Comparing antibody Fv variants against ribosomal protein bL28

The target was large ribosomal subunit protein bL28 from Bacteroides fragilis: MSKICQITGKKAMIGNNVSHSKRRTKRTFDLNLFNKKFYYVEQDCWISLSLCAAGLRIINKKGLDAALNDAVAKGYCDWKTIKVVG

The starting Fv, numbered sequentially along each chain, was: VH: EVQLVESGGGLVKPGGSLRLSCAASGFTFDYYWMHWVRQTPEKRLEWVATITSSGRLIYFPDSVKGRFTISRDNAKNSLYLQMNSLRAEDTAVYYCARGNGPPSILLFRLMSVWGQGTTVTVSS VL: DIVMTQTPLSLSVTPGQPASISCKSSQRVVDTLGYTSLNWYLQKPGQSPQLLIYYVSDRFSGVPDRFSGSGSGTDFTLKISRVEAEDVGVYYCMQETESSDTFGGGTKVEIK

Modelled complex:
């Protein structure tokens, strides 16, 4: 089971074998996902998205509505599954 | 139990005004879009107004735009329809309807719960 | 506004037999999120309307599976595989688009 950034479609990395071999230098990059709430003006509701940092930067740059429409068009999330929290 | 109860209907002359109320209970009112739909004596259904959860966005068909105002008081779990410049063709049973809000953004506009209606008659 | 045309106006059905109701729109019905927002409602005698089908074919909670919806573009159909006495009433299709919501004129279903 992979967790996916709902804006970029990037998957969370699962596994630690590389981390063990490079423990002292810490050269392994993991995609970290976090949940963040947004006020979605166009629907007058609060939504929760699972994001990576790159996804958040896209939202901050072009706005939530534009970012969501792009992500849905690319198949990274579906309007049916976007969680409404308020 | 989810309930919607309309009130404020009555007989009014053309050009008059009425204010309808809808009392909501049994759910978290401010999570849901709310609607007014009317049914004419000929049994046609006509959408009248929509208001979003916080009241930020409001929609009307051209037939009532400028004459009707929709509002909500989320602290009182209440929806209102102010009807001005009433015409004979506004004669109908007026229903309050709730959207089918969370958990999906697709469901806000569906009219999944309806009240029993209140009758408005516009006649000389 | 999008005009929704229902046929037939009325339908008299022997219990246990199928029924089919047509709804045609004057133009494509696509909502602001890119979905075909075509819904079906039933108003039983003396009652308020109730939601049966949304987004063309999805049954609302508690709706029996003898009700099915289908269609695309401008042509939509509600089917009842075996009509029961409790299915009597007026059926309405309804569309939602960016500018307006409109209902069909209704189809009355009776038991003969």
């Amino acid at each position: 089971m992979s967790k996916i950034c709902q804006i970029t479609g990037k998957k969370a990395m699962i596994g630690n074998n590389v981390s063990h071999s490079k423990r002292r230098t810490k050269r392994t990059f993991d995609l970290n996902l976090f949940n963040k709430k947004f006020y979605y003006v166009e629907q007058d509701c609060w939504i929760s998205l699972s994001l990576c940092a790159a996804g958040l930067r896209i939202i901050n740059k072009k706005g939530l509505d534009a970012a969501l429409n792009d992500a849905v068009a690319k198949g990274y999330c579906d309007w049916k599954t976007i969680k409404v929290v308020g | 139990e989810v309930q919607l109860v309309e009130s404020g209907g009555g007989l009014v002359k053309p050009g008059g005004s009425l204010r309808l109320s809808c009392a909501a209970s049994g759910f978290t009112f401010d999570y849901y879009w709310m609607h007014w739909v009317r049914q004419t004596p000929e049994k046609r259904l006509e959408w009248v107004a929509t208001i979003t959860s916080s009241g930020r966005l409001i929609y009307f068909p051209d037939s009532v735009k400028g004459r009707f105002t929709i509002s909500r008081d989320n602290a009182k779990n209440s929806l209102y329809l102010q009807m001005n410049s009433l015409r004979a063709e506004d004669t109908a049973v007026y229903y309050c309807a709730r959207g089918n809000g969370p958990p999906s953004i697709l469901l806000f506009r569906l009219m999944s719960v309806w009240g029993q209606g209140t009758t408005v008659t516009v006649s000389s | 506004d999008i005009v929704m045309t229902q046929t037939p106006l009325s339908l008299s059905v022997t219990p246990g037999q199928p029924a089919s109701i047509s709804c045609k729109s004057s133009q494509r019905v696509v909502d602001t999120l890119g979905y075909t927002s075509l819904n079906w409602y039933l108003q039983k005698p003396g009652q308020s309307p109730q939601l049966l089908i949304y987004y063309v074919s999805d049954r609302f909670s508690g709706v029996p599976d003898r009700f099915s919806g289908s269609g695309s573009g401008t042509d939509f159909t509600l089917k009842i595989s075996r009509v029961e006495a409790e299915d009597v009433g007026v059926y309405y299709c309804m569309q939602e688009t960016e500018s307006s919501d409109t209902f069909g004129g209704g189809t009355k279903v009776e038991i003969k």

All structures and outcomes described here were computed, and none was verified in the laboratory.

1. The first candidate carried H:G55S in CDR-H2 and was predicted to bind about as well as the starting design. (H: and L: mark the antibody's heavy and light chains, and target residues have no prefix.) Glycine only grazed D44, and serine did the same, so the added hydroxyl apparently found no useful partner. Nearby, H:L57 came to rest against E42 without evident benefit. The starting Fv remained the working design.

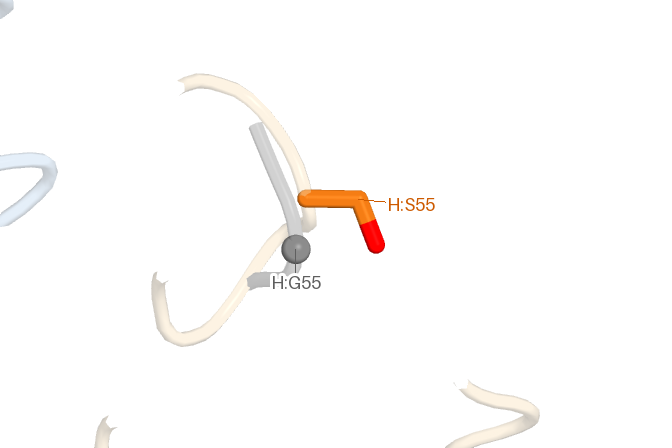
H:G55S is shown with the old side chain in gray and the new in orange; target residues, blue in close-ups, were too distant to be drawn here. Each close-up shows one of several predicted models, with close polar atoms joined by dashes; a bond that most other predictions lack is treated as absent in the text.

2. Combining H:T52S in CDR-H2 with L:T32Y in CDR-L1 gave a candidate predicted to bind better. H:S52 hydrogen-bonded to D44 and lay against it, just as threonine had. L:T32 had scarcely reached Q43, whereas the longer tyrosine formed a hydrogen bond with D65 in a target helix. Elsewhere, H:I105 gained contact with V84 and L:D58 formed a salt bridge with K80, while H:F108 lost its packing against C45 and V84. Because the substitutions came together, neither could be credited alone. Both entered the working design.

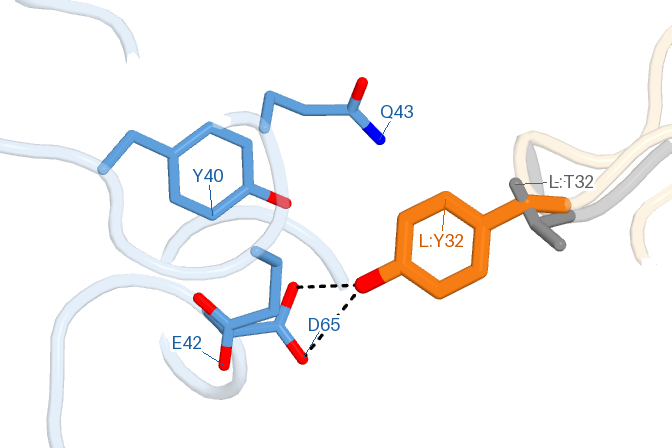
L:T32Y is shown with target residues Y40, E42, Q43 and D65.

3. With H:S104T in CDR-H3, predicted binding was essentially unchanged. Serine made only glancing contact with K80, I82 and V84, as did threonine. An extra methyl group tends to help when it fills a gap, and this one seemed to fill none. The working design kept serine.

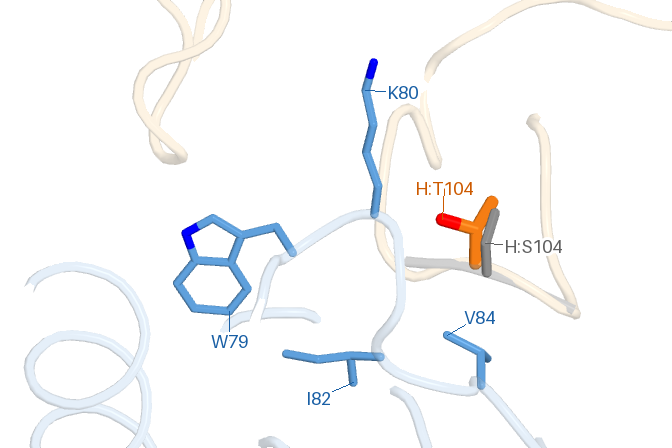
H:S104T is shown beside target residues W79, K80, I82 and V84.

4. The candidate bearing L:Y35D in CDR-L1 was predicted to bind far worse. Tyrosine had hydrogen-bonded to D78 and rested against W79 and K80. The variant could not be placed reliably on the target, so its contacts were unknown. Plausibly, it suffered from losing the aromatic ring and from bringing a negative charge near the acidic D78. The substitution was dropped.

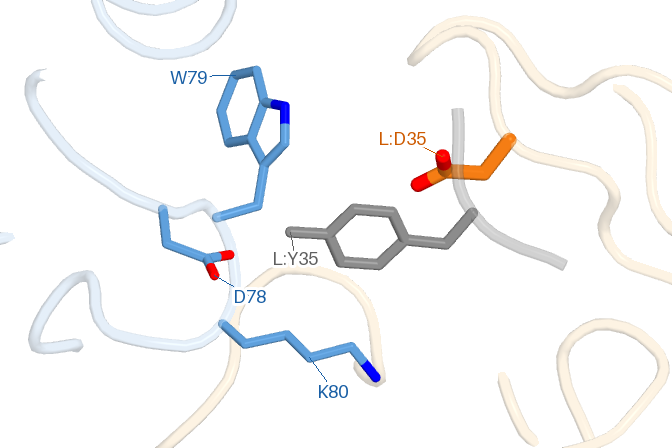
L:Y35D is shown with target residues D78, W79 and K80.

5. H:R56E reversed a charge in CDR-H2, and the Fv was predicted to bind much worse. Arginine had lain against Y39, in a target strand, and formed a hydrogen bond with it. No dependable binding arrangement emerged for glutamate. Its shorter side chain may have failed to reach Y39, and its charge was probably unwelcome in a loop that held the acidic D44. Arginine stayed.

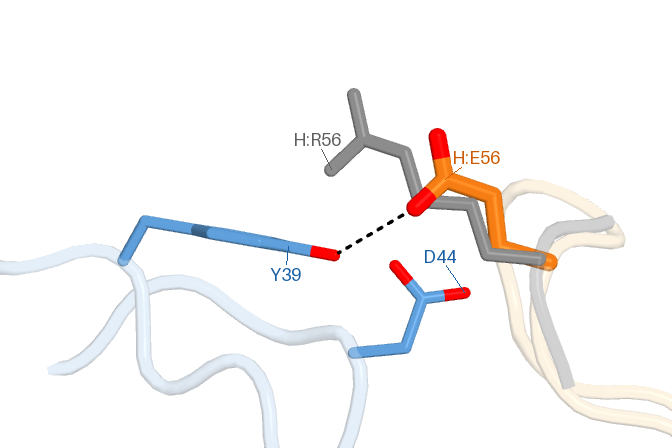
H:R56E is shown near target residues Y39 and D44.

6. After L:L33F in CDR-L1, the antibody was predicted to bind far better. Leucine had packed against W79 alone, while phenylalanine reached both W79 and Q43. The broad ring probably covered this surface more fully than the smaller, branched leucine. The heavy chain adjusted too: H:L57 met Q43, and H:F108 regained C45 and V84. The improvement came despite the loss of the salt bridge between L:D58 and K80. This candidate became the working design.

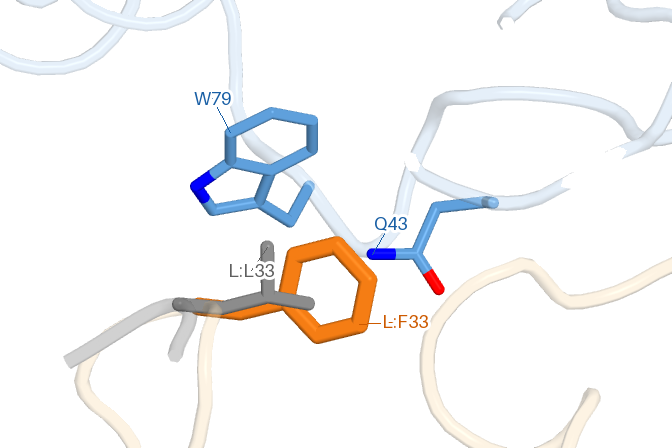
L:L33F is shown with target residues Q43 and W79.

7. L:Y35H in CDR-L1 yielded a candidate predicted to bind worse. Histidine preserved the packing against W79 but lacked tyrosine's hydrogen bond to D78. Together with the aspartate result, this suggested that a ring did part of the job here, and that tyrosine's length and hydroxyl added to it. The working design retained L:Y35.

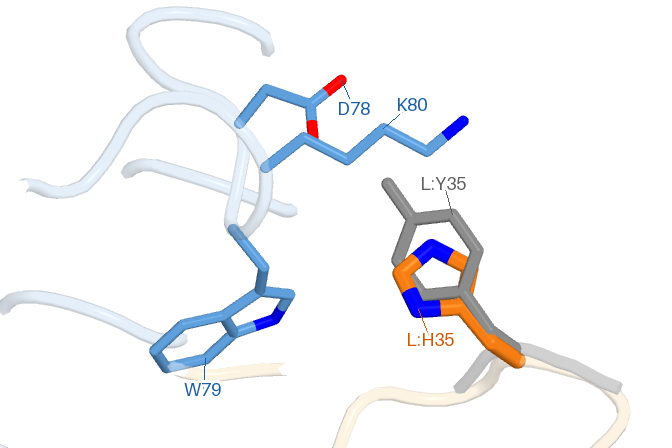
L:Y35H is shown beside target residues D78, W79 and K80.

8. The Fv with H:F108L in CDR-H3 was predicted to bind better. Leucine sat against C45 and V84 just as phenylalanine had, so its own contacts did not explain the gain. However, H:I105 now packed against Q43, and the smaller side chain may have let the loop settle more closely while keeping the same patch covered. H:F108L was carried forward.

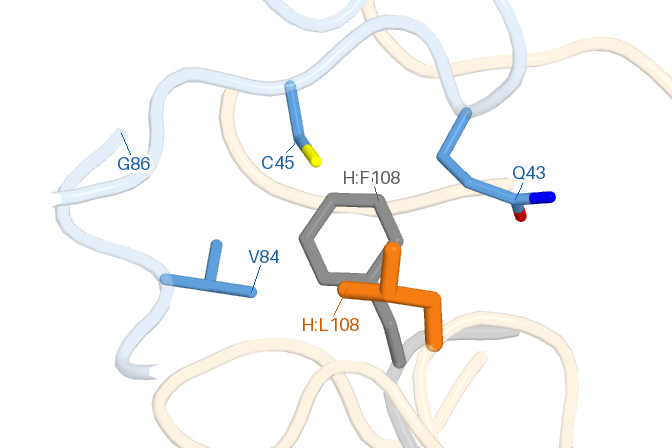
H:F108L is shown with target residues Q43, C45, V84 and G86.

9. Introducing L:F33K into CDR-L1 made predicted binding worse. Lysine still leaned on W79, presumably through its hydrocarbon stem, but the contact with Q43 disappeared, as did the neighboring hydrogen bond from L:Y32 to D65. A flexible, charged chain seemed a poor replacement for a flat nonpolar ring. Phenylalanine was kept.

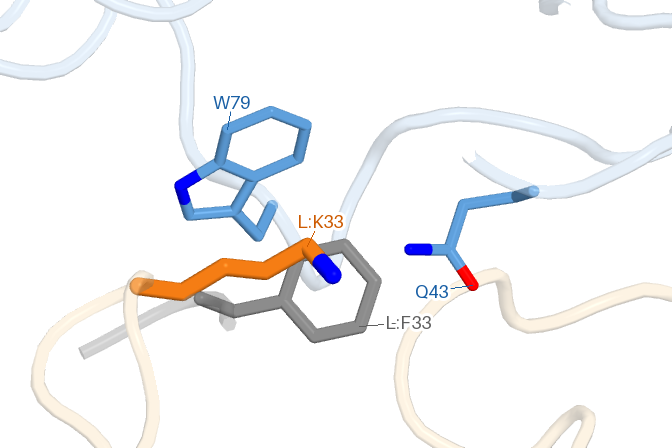
L:F33K is shown near target residues Q43 and W79.

10. A candidate pairing H:S52W with H:S54N, both in CDR-H2, was predicted to bind far worse. The serines had both hydrogen-bonded to D44, with H:S54 also using its backbone. The variant gave no trustworthy model of the complex. Larger side chains, especially tryptophan, probably crowded the close fit around the carboxylate, although the effects of the two substitutions could not be separated. Neither was adopted.

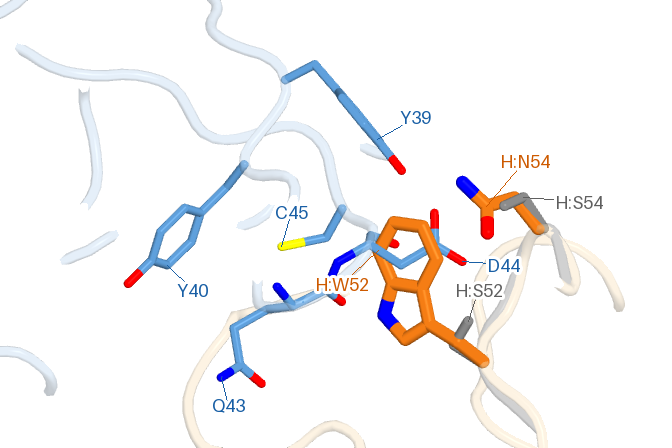
H:S52W and H:S54N are laid onto the earlier design's pose, with target residues Y39, Y40, Q43, D44 and C45.

11. With L:F33R and L:S37L together in CDR-L1, the Fv was predicted to bind much worse. Like lysine, arginine kept W79 but gave up Q43, and L:Y32 again lost its bond to D65. A new hydrogen bond from H:S104 to the backbone of K80 was not enough to compensate. Neither L:S37 nor L:L37 touched the target consistently, though leucine could have disturbed the loop indirectly, so the decline could not be assigned to arginine alone. Both substitutions were discarded.

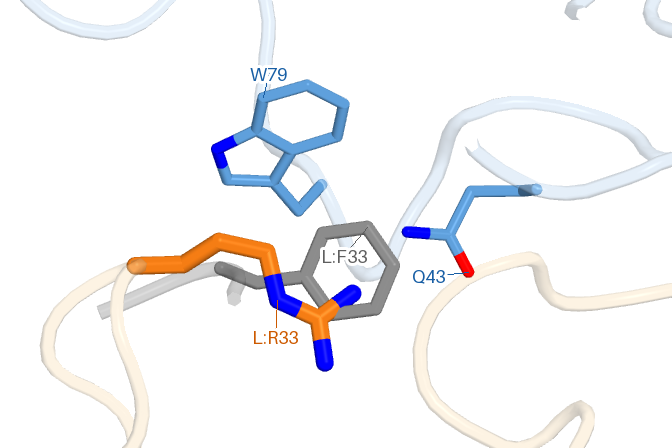
L:F33R is shown with target residues Q43 and W79.

12. H:P103L in CDR-H3 produced a candidate predicted to bind far worse. Proline's backbone had hydrogen-bonded to the backbone of V84, whereas leucine lost that bond and merely brushed I82. Proline's ring restricts the main chain, and it likely held the loop in the shape this pairing needed. In this way a side chain can matter to a bond it does not make itself. Proline remained in place.

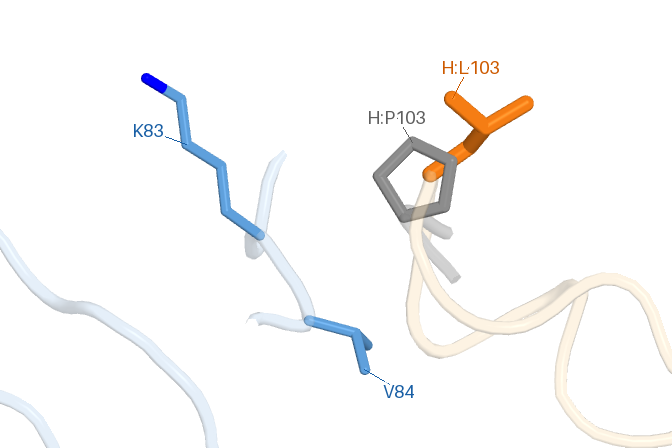
H:P103L is shown beside target residues K83 and V84.

13. Predicted binding was worse with H:L108P in CDR-H3. Leucine had covered C45 and V84, but proline left both and made only faint contact with Q43. Since phenylalanine had also been able to reach this patch, the position appeared to need a projecting hydrophobic side chain. Proline folds back onto its own backbone and may also have bent the loop. The working design kept leucine.

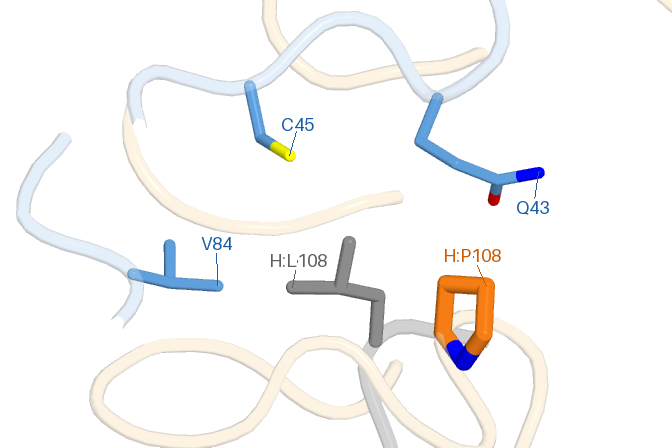
H:L108P is shown with target residues Q43, C45 and V84.

14. The H:W33Q candidate, altered in CDR-H1, was predicted to bind worse. Tryptophan had pressed against Q43 and hydrogen-bonded to its backbone. Glutamine hardly touched that residue, and H:I105 lost its contact with Q43 as well. Glutamine can also donate a hydrogen bond, but the rigid indole probably positioned its donor better while supplying a wide packing surface. Tryptophan was retained.

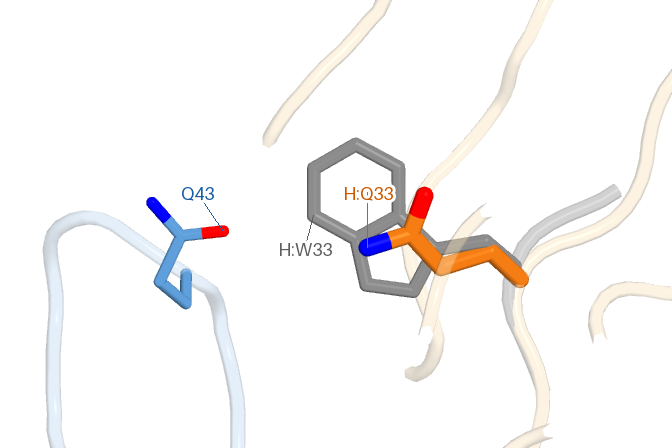
H:W33Q is shown next to target residue Q43.

15. With L:Y32S in CDR-L1, the Fv was predicted to bind about as well as the working design. Tyrosine had rested on E42 and hydrogen-bonded to D65, while serine only skimmed Q43. Those tyrosine contacts therefore seemed dispensable in this background: a hydrogen bond seen in a model need not contribute much. The working design was left as it stood.

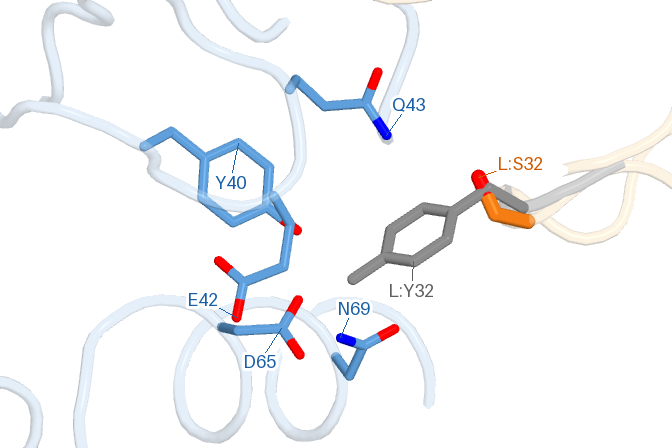
L:Y32S is shown with target residues Y40, E42, Q43, D65 and N69.

The best design overall was candidate 8, which carried H:T52S, H:F108L, L:T32Y and L:L33F. It was predicted to bind far better than the starting Fv, and its interface was modelled with confidence. Its sequence was: VH: EVQLVESGGGLVKPGGSLRLSCAASGFTFDYYWMHWVRQTPEKRLEWVATISSSGRLIYFPDSVKGRFTISRDNAKNSLYLQMNSLRAEDTAVYYCARGNGPPSILLLRLMSVWGQGTTVTVSS VL: DIVMTQTPLSLSVTPGQPASISCKSSQRVVDYFGYTSLNWYLQKPGQSPQLLIYYVSDRFSGVPDRFSGSGSGTDFTLKISRVEAEDVGVYYCMQETESSDTFGGGTKVEIK

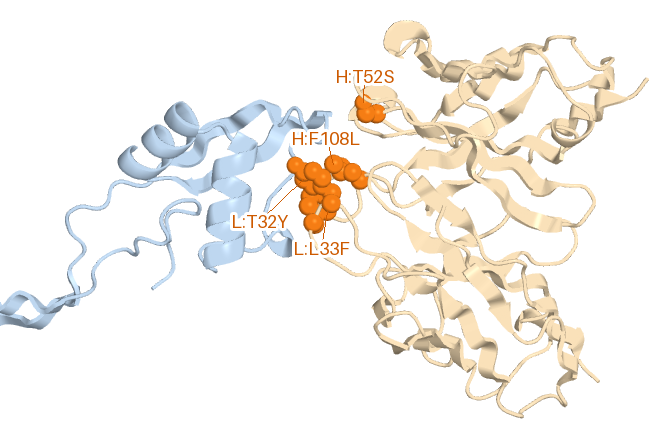
The whole final complex is shown with the target in pale blue, the binder in pale orange and the side chains that differ from the start as orange spheres.

Against bL28, the predictions favored aromatic side chains around Q43 and W79. H:W33 packed against Q43 and bonded to its backbone, L:F33 spanned Q43 and W79, and L:Y35 covered W79 and K80 while bonding to D78. Around D44 they favored small hydrogen-bond donors, H:S52 and H:S54, with arginine preferred to glutamate at H:56. In CDR-H3 they favored H:P103 for backbone pairing with V84, and leucine over phenylalanine or proline at H:108, against C45 and V84. H:I105 and H:L106 added hydrophobic contact with W79, though neither was varied.

The modelled results argued against acidic residues at H:56 or L:35, positive charges at L:33, smaller replacements for H:W33 or L:Y35, enlarging H:S52 and H:S54 together, and giving up H:P103. The substitutions tried singly at H:55, H:104 and L:32 made little predicted difference.